User: The target is an autotransporter outer membrane beta-barrel domain-containing protein from Enterobacterales.

Target sequence: GTNEFGTLVATNSVLNNGTIIAANGTVTDPVQTTTFNNVGTFTHAGVLTMANGRAGDITVINGDYVGKDGSLWLDTVLDDDSATTDKLVINGNTSGNTRVRGDNLGGTGAQTLNGIELIQVNGLSDGEFVKSGRIVAGAYDYSLVRGVGSNTTNWYLTSGLSPLDP

Starting binder: NYFMVAFNESNPDDDDEGEPPSVSWVDEDGNTVRIAWDAETRTVTARVYDEDGNLLRELEFEESRDGDYVIVRLRYDQ

Backbone model:
């Protein structure tokens, strides 16, 4: 039958020590959702990329996620909370450490309130996601931080302008 | 369903002696599917192994290049 790019079915364990391309196509192609079903554990030591010149792609991991210092590459049109962005959704528990590279697709930046959700964790969120470089647009510098309140398991880009310091 | 994976043919500048690059998973039958880069032969392998590590078969895949990356696309149905 026809392959539907973006869906992986019936895996019990995934180990990535290479590069998984979770979304393909160009800026003019429709956004895609890539789903890893029945994963058990997704162990990430390499690169998982949705960075393709198009924001709005989603990768879903239906299982637990273990970061082994792997890298996640995402495209975002940097703006306020409503920014279009690639997104990782983990329907399981996270552990370990993951580096995050965020690429700006021409966004001009804006002050966020709650932030741009990059990573949704729907289980225990013991894993850490740490940006691997500066993420900037215009005068705004974005940090990758956990959410607040009921969103503390998820990870957001939040913007700020540097205060005047001595 | 299919997988797209990539491997960088270039060695990193740092002499970081990591495991060979690979993507692997365990299928419904308990077999391990492994897509790996062999730096000595500069080739991609895609293989299925049983629970004891015995090679069961080699898989067909499409290969292309983008810069220093070898792009692999394969369909795996059990």
């Amino acid at each position: 039958g026809t392959n539907e790019f973006g869906t992986l079915v019936a895996t019990n364990s995934v180990l990535n020590n290479g590069t998984i391309i979770a979304a393909n196509g160009t800026v003019t192609d429709p956004v895609q959702t890539t789903t890893f079903n029945n994963v058990g554990t997704f162990t990430h030591a390499g690169v998982l990329t949705m960075a393709n010149g198009r924001a709005g792609d989603i990768t879903v991991i239906n299982g637990d996620y273990v970061g082994k210092d792997g890298s996640l590459w995402l495209d975002t049109v940097l703006d306020d909370d409503s920014a279009t962005t690639d997104k990782l959704v983990i329907n399981g528990n996270t552990s370990g450490n993951t580096r995050v590279r965020g690429d700006n697709l021409g966004g001009t930046g804006a002050q966020t309130l709650n932030g741009i959700e990059l990573i949704q964790v729907n289980g225990l969120s013991d894993g850490e996601f740490v940006k691997s470089g500066r993420i900037v647009a215009g005068a705004y510098d974005y940090s990758l931080v956990r959410g607040v309140g009921s969103n503390t398991t998820n990870w957001y880009l939040t913007s700020g302008l540097s205060p005047l310091d001595p | 369903n299919y997988f797209m994976v990539a491997f960088n043919e270039s060695n990193p500048d740092d002499d970081d002696e990591g495991e060979p690059p690979s993507v692997s998973w365990v299928d419904e039958d308990g077999n391990t599917v492994r897509i790996a880069w062999d730096a000595e032969t500069r080739t991609v392998t895609a293989r299925v192994y049983d629970e004891d590590g015995n090679l069961l078969r080699e898989l067909e895949f499409e290969e292309s290049r983008d810069g220093d990356y070898v792009i692999v696309r394969l369909r795996y149905d059990q």

Reply: All structures and binding effects here come from prediction, not from laboratory measurement.

User: Binder F3 packs on target L8, while binder R73 has no steady contact. Does F3V/R73S make the association less stable?

Reply: Yes, it is predicted to be much less stable. The binder shifts, V3 only grazes target I20, I21, A22 and T34, and binder I71 leaves target I21. Valine may be too short for this hydrophobic patch, though R73S could contribute.

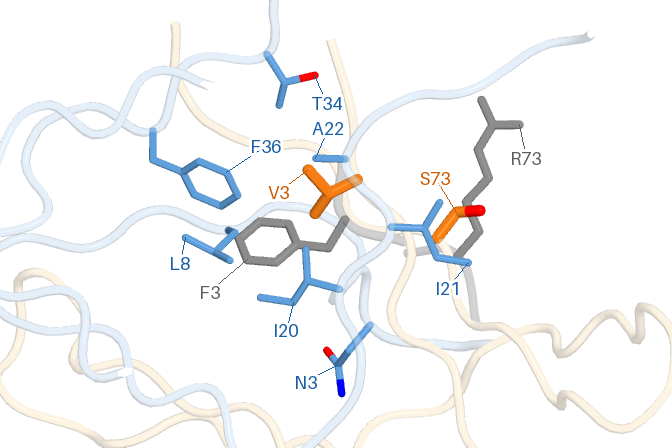
F3V/R73S near target L8, I20 and I21, with old side chains gray, new ones orange and target residues blue. Each close-up shows one of several predicted models, with close polar atoms joined by dashes; the text counts only contacts that most of the models share.

User: F7 rests on target G18, and E19 brushes target N17. What does F7M/E19N do to binding?

Reply: Predicted binding weakens. The pose moves, and neither new residue holds a contact. A flat ring may cover the exposed backbone at glycine better than flexible methionine does.

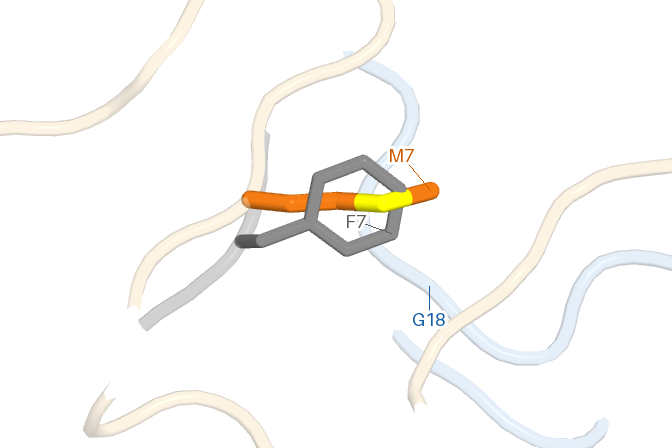
F7M beside target G18.

User: V26 pairs its backbone with target N12 and S13 and packs on N12. I only have budget for improvements. Does E19Q/V26L qualify?

Reply: It doesn't; predicted binding falls sharply. Q19 still brushes target N17. L26 keeps the S13 pairing and hydrogen-bonds to target T11, but loses N12. Leucine favors strands less than valine, which may loosen the pairing.

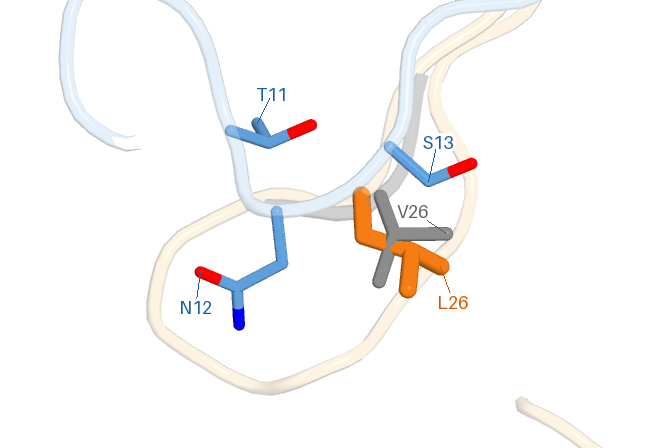
V26L with target T11, N12 and S13.

User: Y2 grazes target E4, F5 and T7, and W25 packs on target T11 and V14. Does Y2K/W25D destabilize the complex?

Reply: Yes, in the model it does. In a shifted pose, K2 forms a salt bridge with target E4, while D25 lies against target F5 and L8. Trading a large ring for a charge among hydrophobic residues probably outweighs that gain.

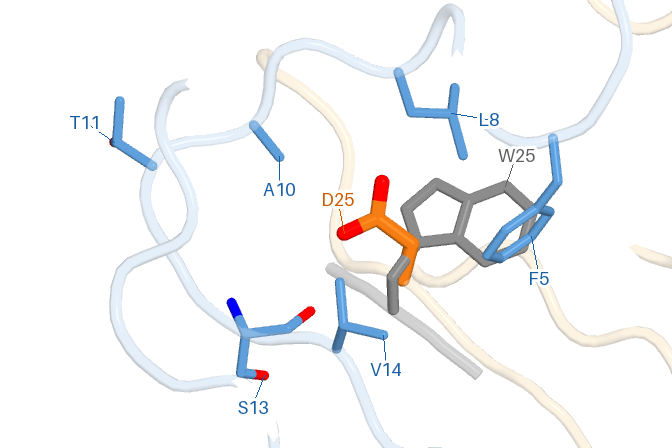
W25D among target F5, L8, T11 and V14.

User: What consequence does W25N/R75Q have? It removes the same tryptophan, plus an arginine with no steady contact.

Reply: Binding is expected to be much weaker, and no reliable pose emerges. Both small polar substitutes for W25 fare poorly, suggesting its hydrophobic bulk matters, though neither comes alone.

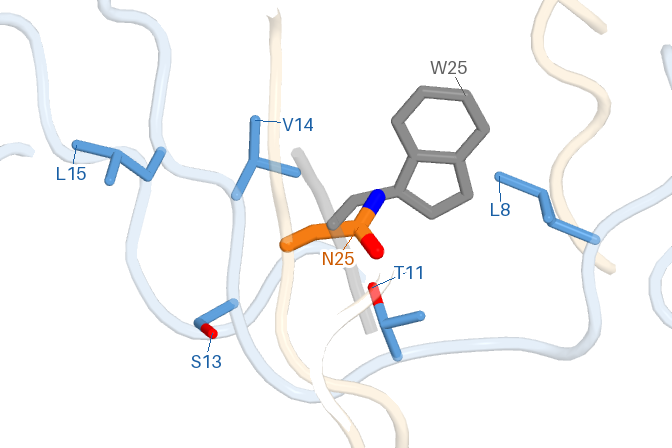
W25N near target T11 and V14.

User: N1 skims target N3 and E4, P20's backbone hydrogen-bonds to target N17, and R73 has no lasting contact. Is N1L/P20N/R73S worth my budget?

Reply: No, computed binding drops steeply, and the binder's placement is uncertain. Proline may hold its loop in shape, but the three effects cannot be separated.

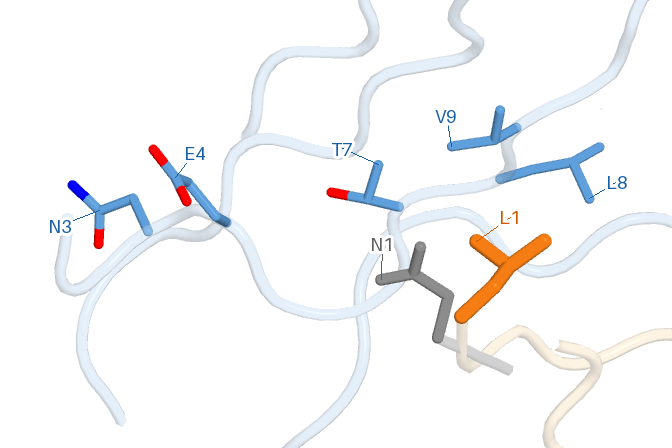
N1L near target N3 and E4.

User: M4 packs on target F5, I21 and N24, and pairs its backbone with I21. A6 pairs with and packs on target T19. Is the association less stable with M4E/A6G?

Reply: Yes, far less by prediction, with no dependable pose. Glutamate brings charge to a hydrophobic site and glycine makes a strand floppier, so either could disrupt the pairing.

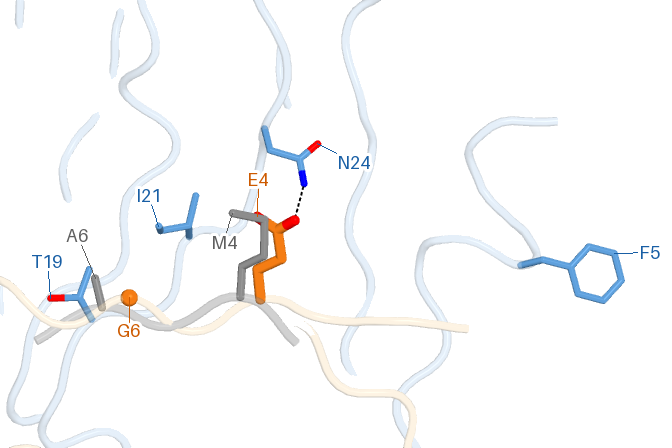
M4E/A6G with target F5, T19, I21 and N24.

User: V5 lightly touches target T19 and I20, while R75 holds no contact. How does V5L/R75L affect binding?

Reply: Modelled binding becomes weaker. L5 packs on target I20, and L75 packs on target T7 and pairs with target G6 and L8. However, the binder shifts and its I71 loses target I21, so the new contacts may come at the cost of a better arrangement.

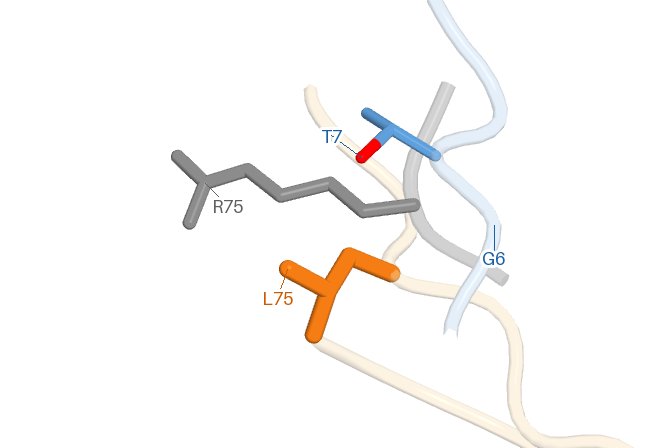
R75L near target G6 and T7, with the old binder laid onto the new pose.

User: Does V5Q/V26S earn a place in my budget? These valines meet target T19/I20 and N12/S13, respectively.

Reply: It doesn't; predicted binding goes far down, without a trustworthy pose. Losing valine from both binder strands may undermine the shape needed for backbone pairing.

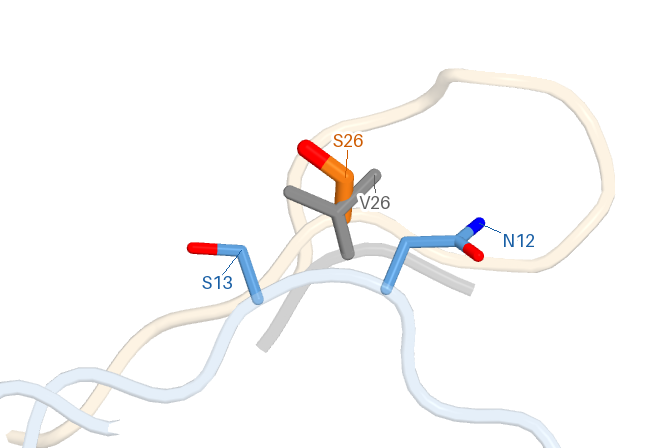
V26S near target N12 and S13, with the mutant laid onto the parent's pose.

User: Does M4N/V26T make the association less stable? M4 covers target F5, I21 and N24, and V26 pairs with target N12 and S13.

Reply: Yes, the predicted loss is large. N4 keeps the backbone pairing and hydrogen-bonds to target N24, but loses methionine's packing. T26 still packs on target N12 but pairs only with S13. The added polar bond seems a poor substitute for hydrophobic contact.

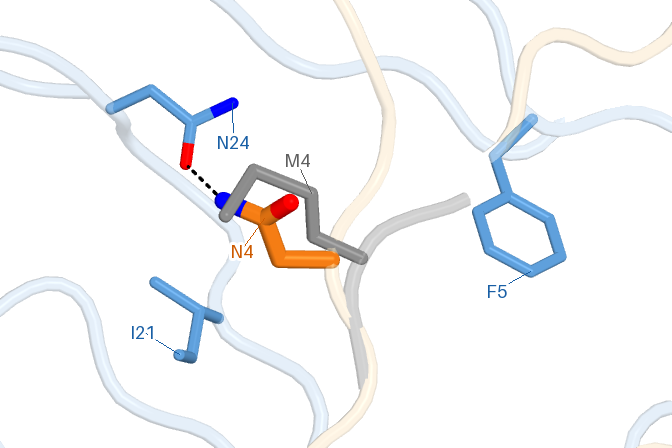
M4N with target F5, I21 and N24.

User: F3 sits on target L8, and A6 on target T19. What follows from F3W/A6V?

Reply: Binding is predicted to weaken greatly. W3 adds target F36 and V6 adds target I21, while binder I71 loses I21. The larger residues may crowd the interface, though the contacts don't settle this.

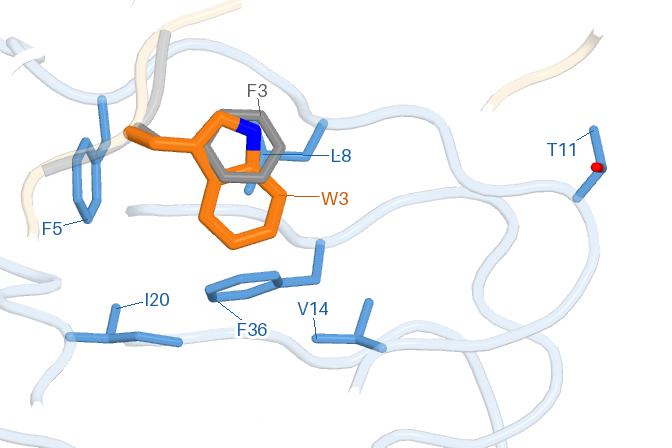
F3W near target L8 and F36.

User: P21 grazes target N17, and V23 packs on target N16 and I20. Does P21S/V23I qualify as an improvement?

Reply: No, expected binding plunges, and the pose is unresolved. The loop may need proline's rigidity, or position 23 may lack room for another carbon.

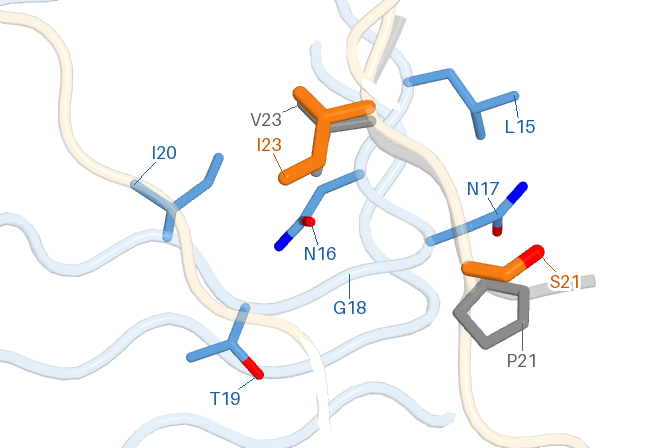
P21S/V23I near target N16, N17 and I20.

User: Y2 brushes target E4, F5 and T7, A6 pairs with target T19, and E19 skims target N17. Does Y2R/A6K/E19R reduce stability?

Reply: Yes, severely in the model. R2's backbone hydrogen-bonds to target N24, K6 keeps T19 and reaches target I21, and R19 still skims N17. These contacts don't explain the loss.

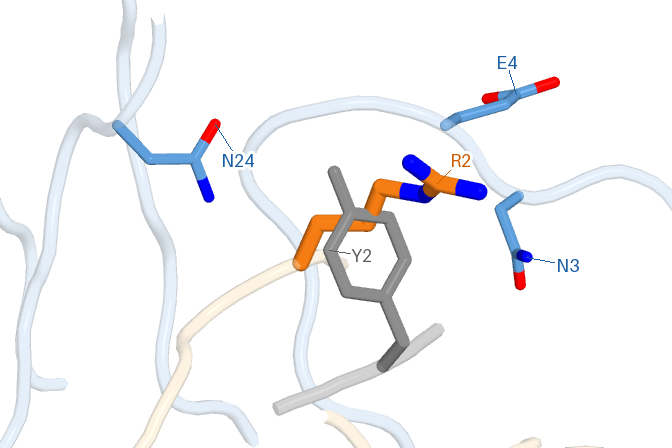
Y2R near target N3, E4 and N24, with the old binder laid onto the new pose.

User: What consequence does M4A/P20L have, given M4's packing on target F5, I21 and N24 and P20's bond to target N17?

Reply: Computed binding weakens. A4 keeps its backbone pairing but packs only on F5, and L20 loses the N17 bond. A new salt bridge from binder R73 to target E4 apparently cannot compensate.

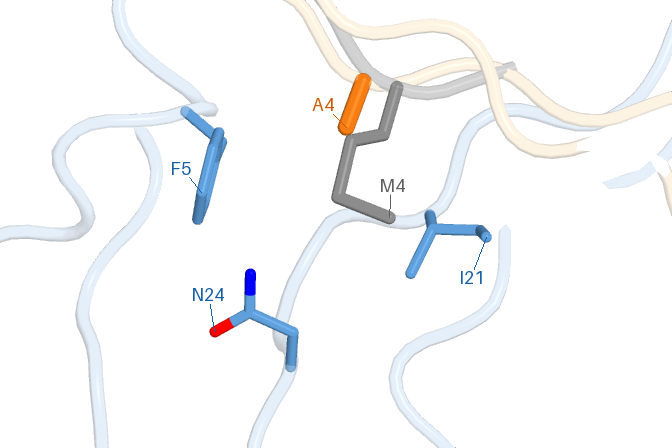
M4A with target F5, I21 and N24.

User: M4I/E60D changes that methionine on target F5, I21 and N24, plus a loop residue without steady contact. Does it merit my budget?

Reply: It does; predicted binding goes up, and this mutant becomes the parent. I4 pairs with I21 and packs on I21 and N24, while D60 holds no contact. Binder F3 gains target F36, and binder Y76 reaches target T7 and L8. Isoleucine is hydrophobic and favors strands, a plausible but unisolated cause.

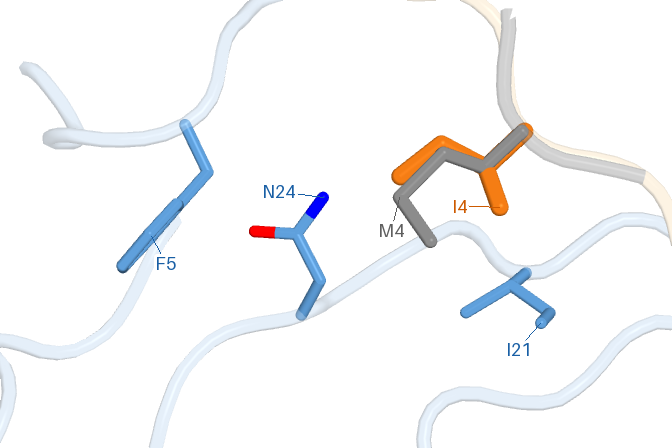
M4I with target F5, I21 and N24.

User: In this parent, F3 packs on target L8, I20 and F36, S22 pairs with target N17 and G18, and E28 packs on target T11. Does F3L/S22G/E28Q make the association less stable?

Reply: No, it is predicted to become more stable, and all three replacements carry forward. L3 packs on target F5, G22 keeps its pairing and adds a backbone bond to N17, and Q28 just grazes target L8 and V9. Binder A6 gains target I21, while Y76 loses its bond to target T7. Glycine may let the backbone fit the target's loop, but the credit cannot be assigned.

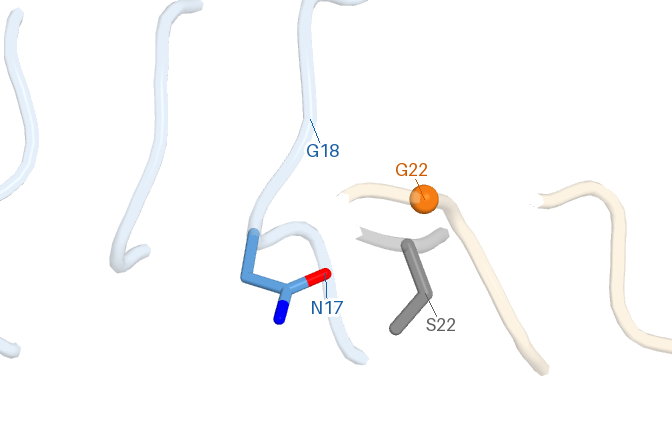
S22G with target N17 and G18.

User: Neither S64 nor Y69 touches the target steadily. What does S64T/Y69W do?

Reply: Predicted binding is essentially unchanged, so the parent stays. T64 holds no contact and W69 only brushes target T19, probably too little to matter.

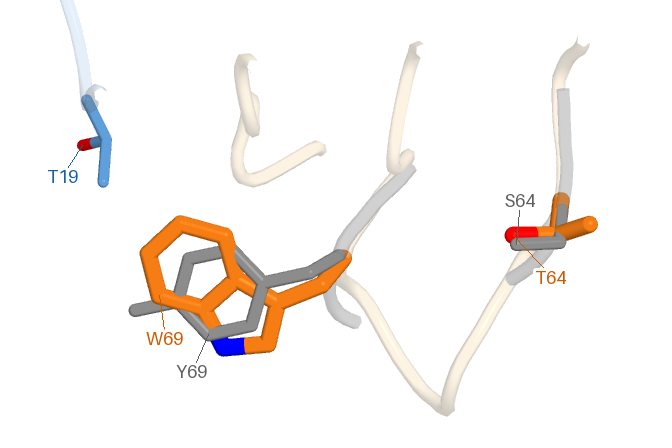
S64T/Y69W with target T19.

User: A6 pairs with target T19 and packs on T19 and I21, while S64 and D66 lack steady contacts. Does A6G/S64T/D66V fit my budget?

Reply: It doesn't; modelled binding falls sharply. G6 keeps the pairing but loses both packing contacts, and T64 and V66 form none. The missing methyl group is a likely cause, though D66V could affect the fold.

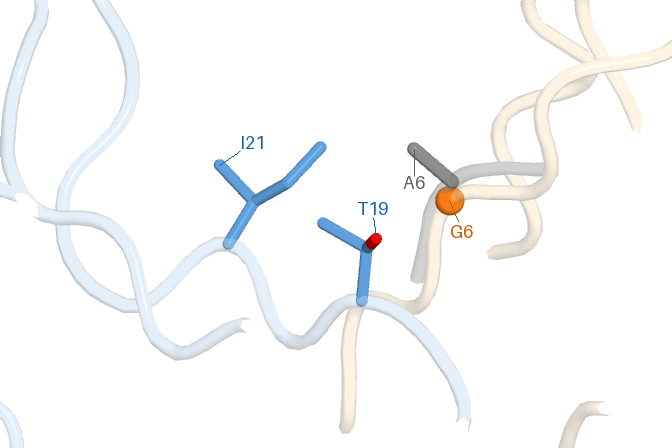
A6G with target T19 and I21.

User: Which design is best overall, and what does this target want?

Reply: The best carries F3L/M4I/S22G/E28Q/E60D, with a confidently modelled interface and stronger predicted binding than the start.

Final binder: NYLIVAFNESNPDDDDEGEPPGVSWVDQDGNTVRIAWDAETRTVTARVYDEDGNLLRELDFEESRDGDYVIVRLRYDQ

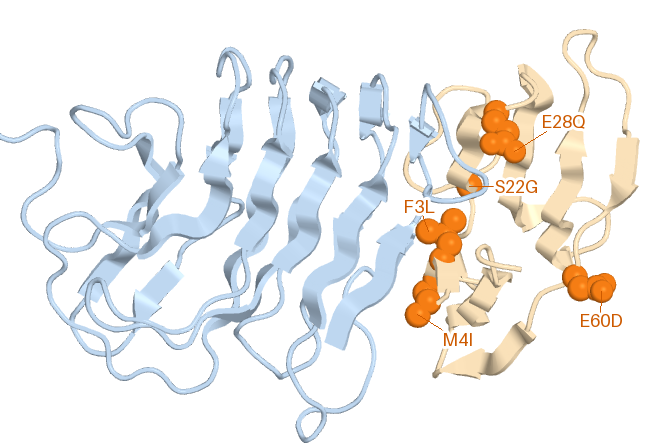
The final complex, with the target pale blue, the binder pale orange and changed side chains as orange spheres.

The predictions favor two binder strands pairing with the target's backbone: positions 4 and 6 with target I21 and T19, and positions 22, 24 and 26 with target N17/G18, L15 and N12. Hydrophobic side chains support them, with L3 on target F5, I4 and I71 on target I21, V23 on target I20, and W25 on target F5 and V14. Position 6 appears to suit alanine, 22 glycine and 26 valine, with P20 bonding to target N17 and Y76 lying on target E4 and F5.

The predictions disfavor polar or charged residues at 4 and 25, glycine or larger residues at 6, and replacing V26 or the loop prolines. Extra contacts alone are a poor guide, especially when the binder shifts. Because every mutant combines replacements, these preferences remain inferences.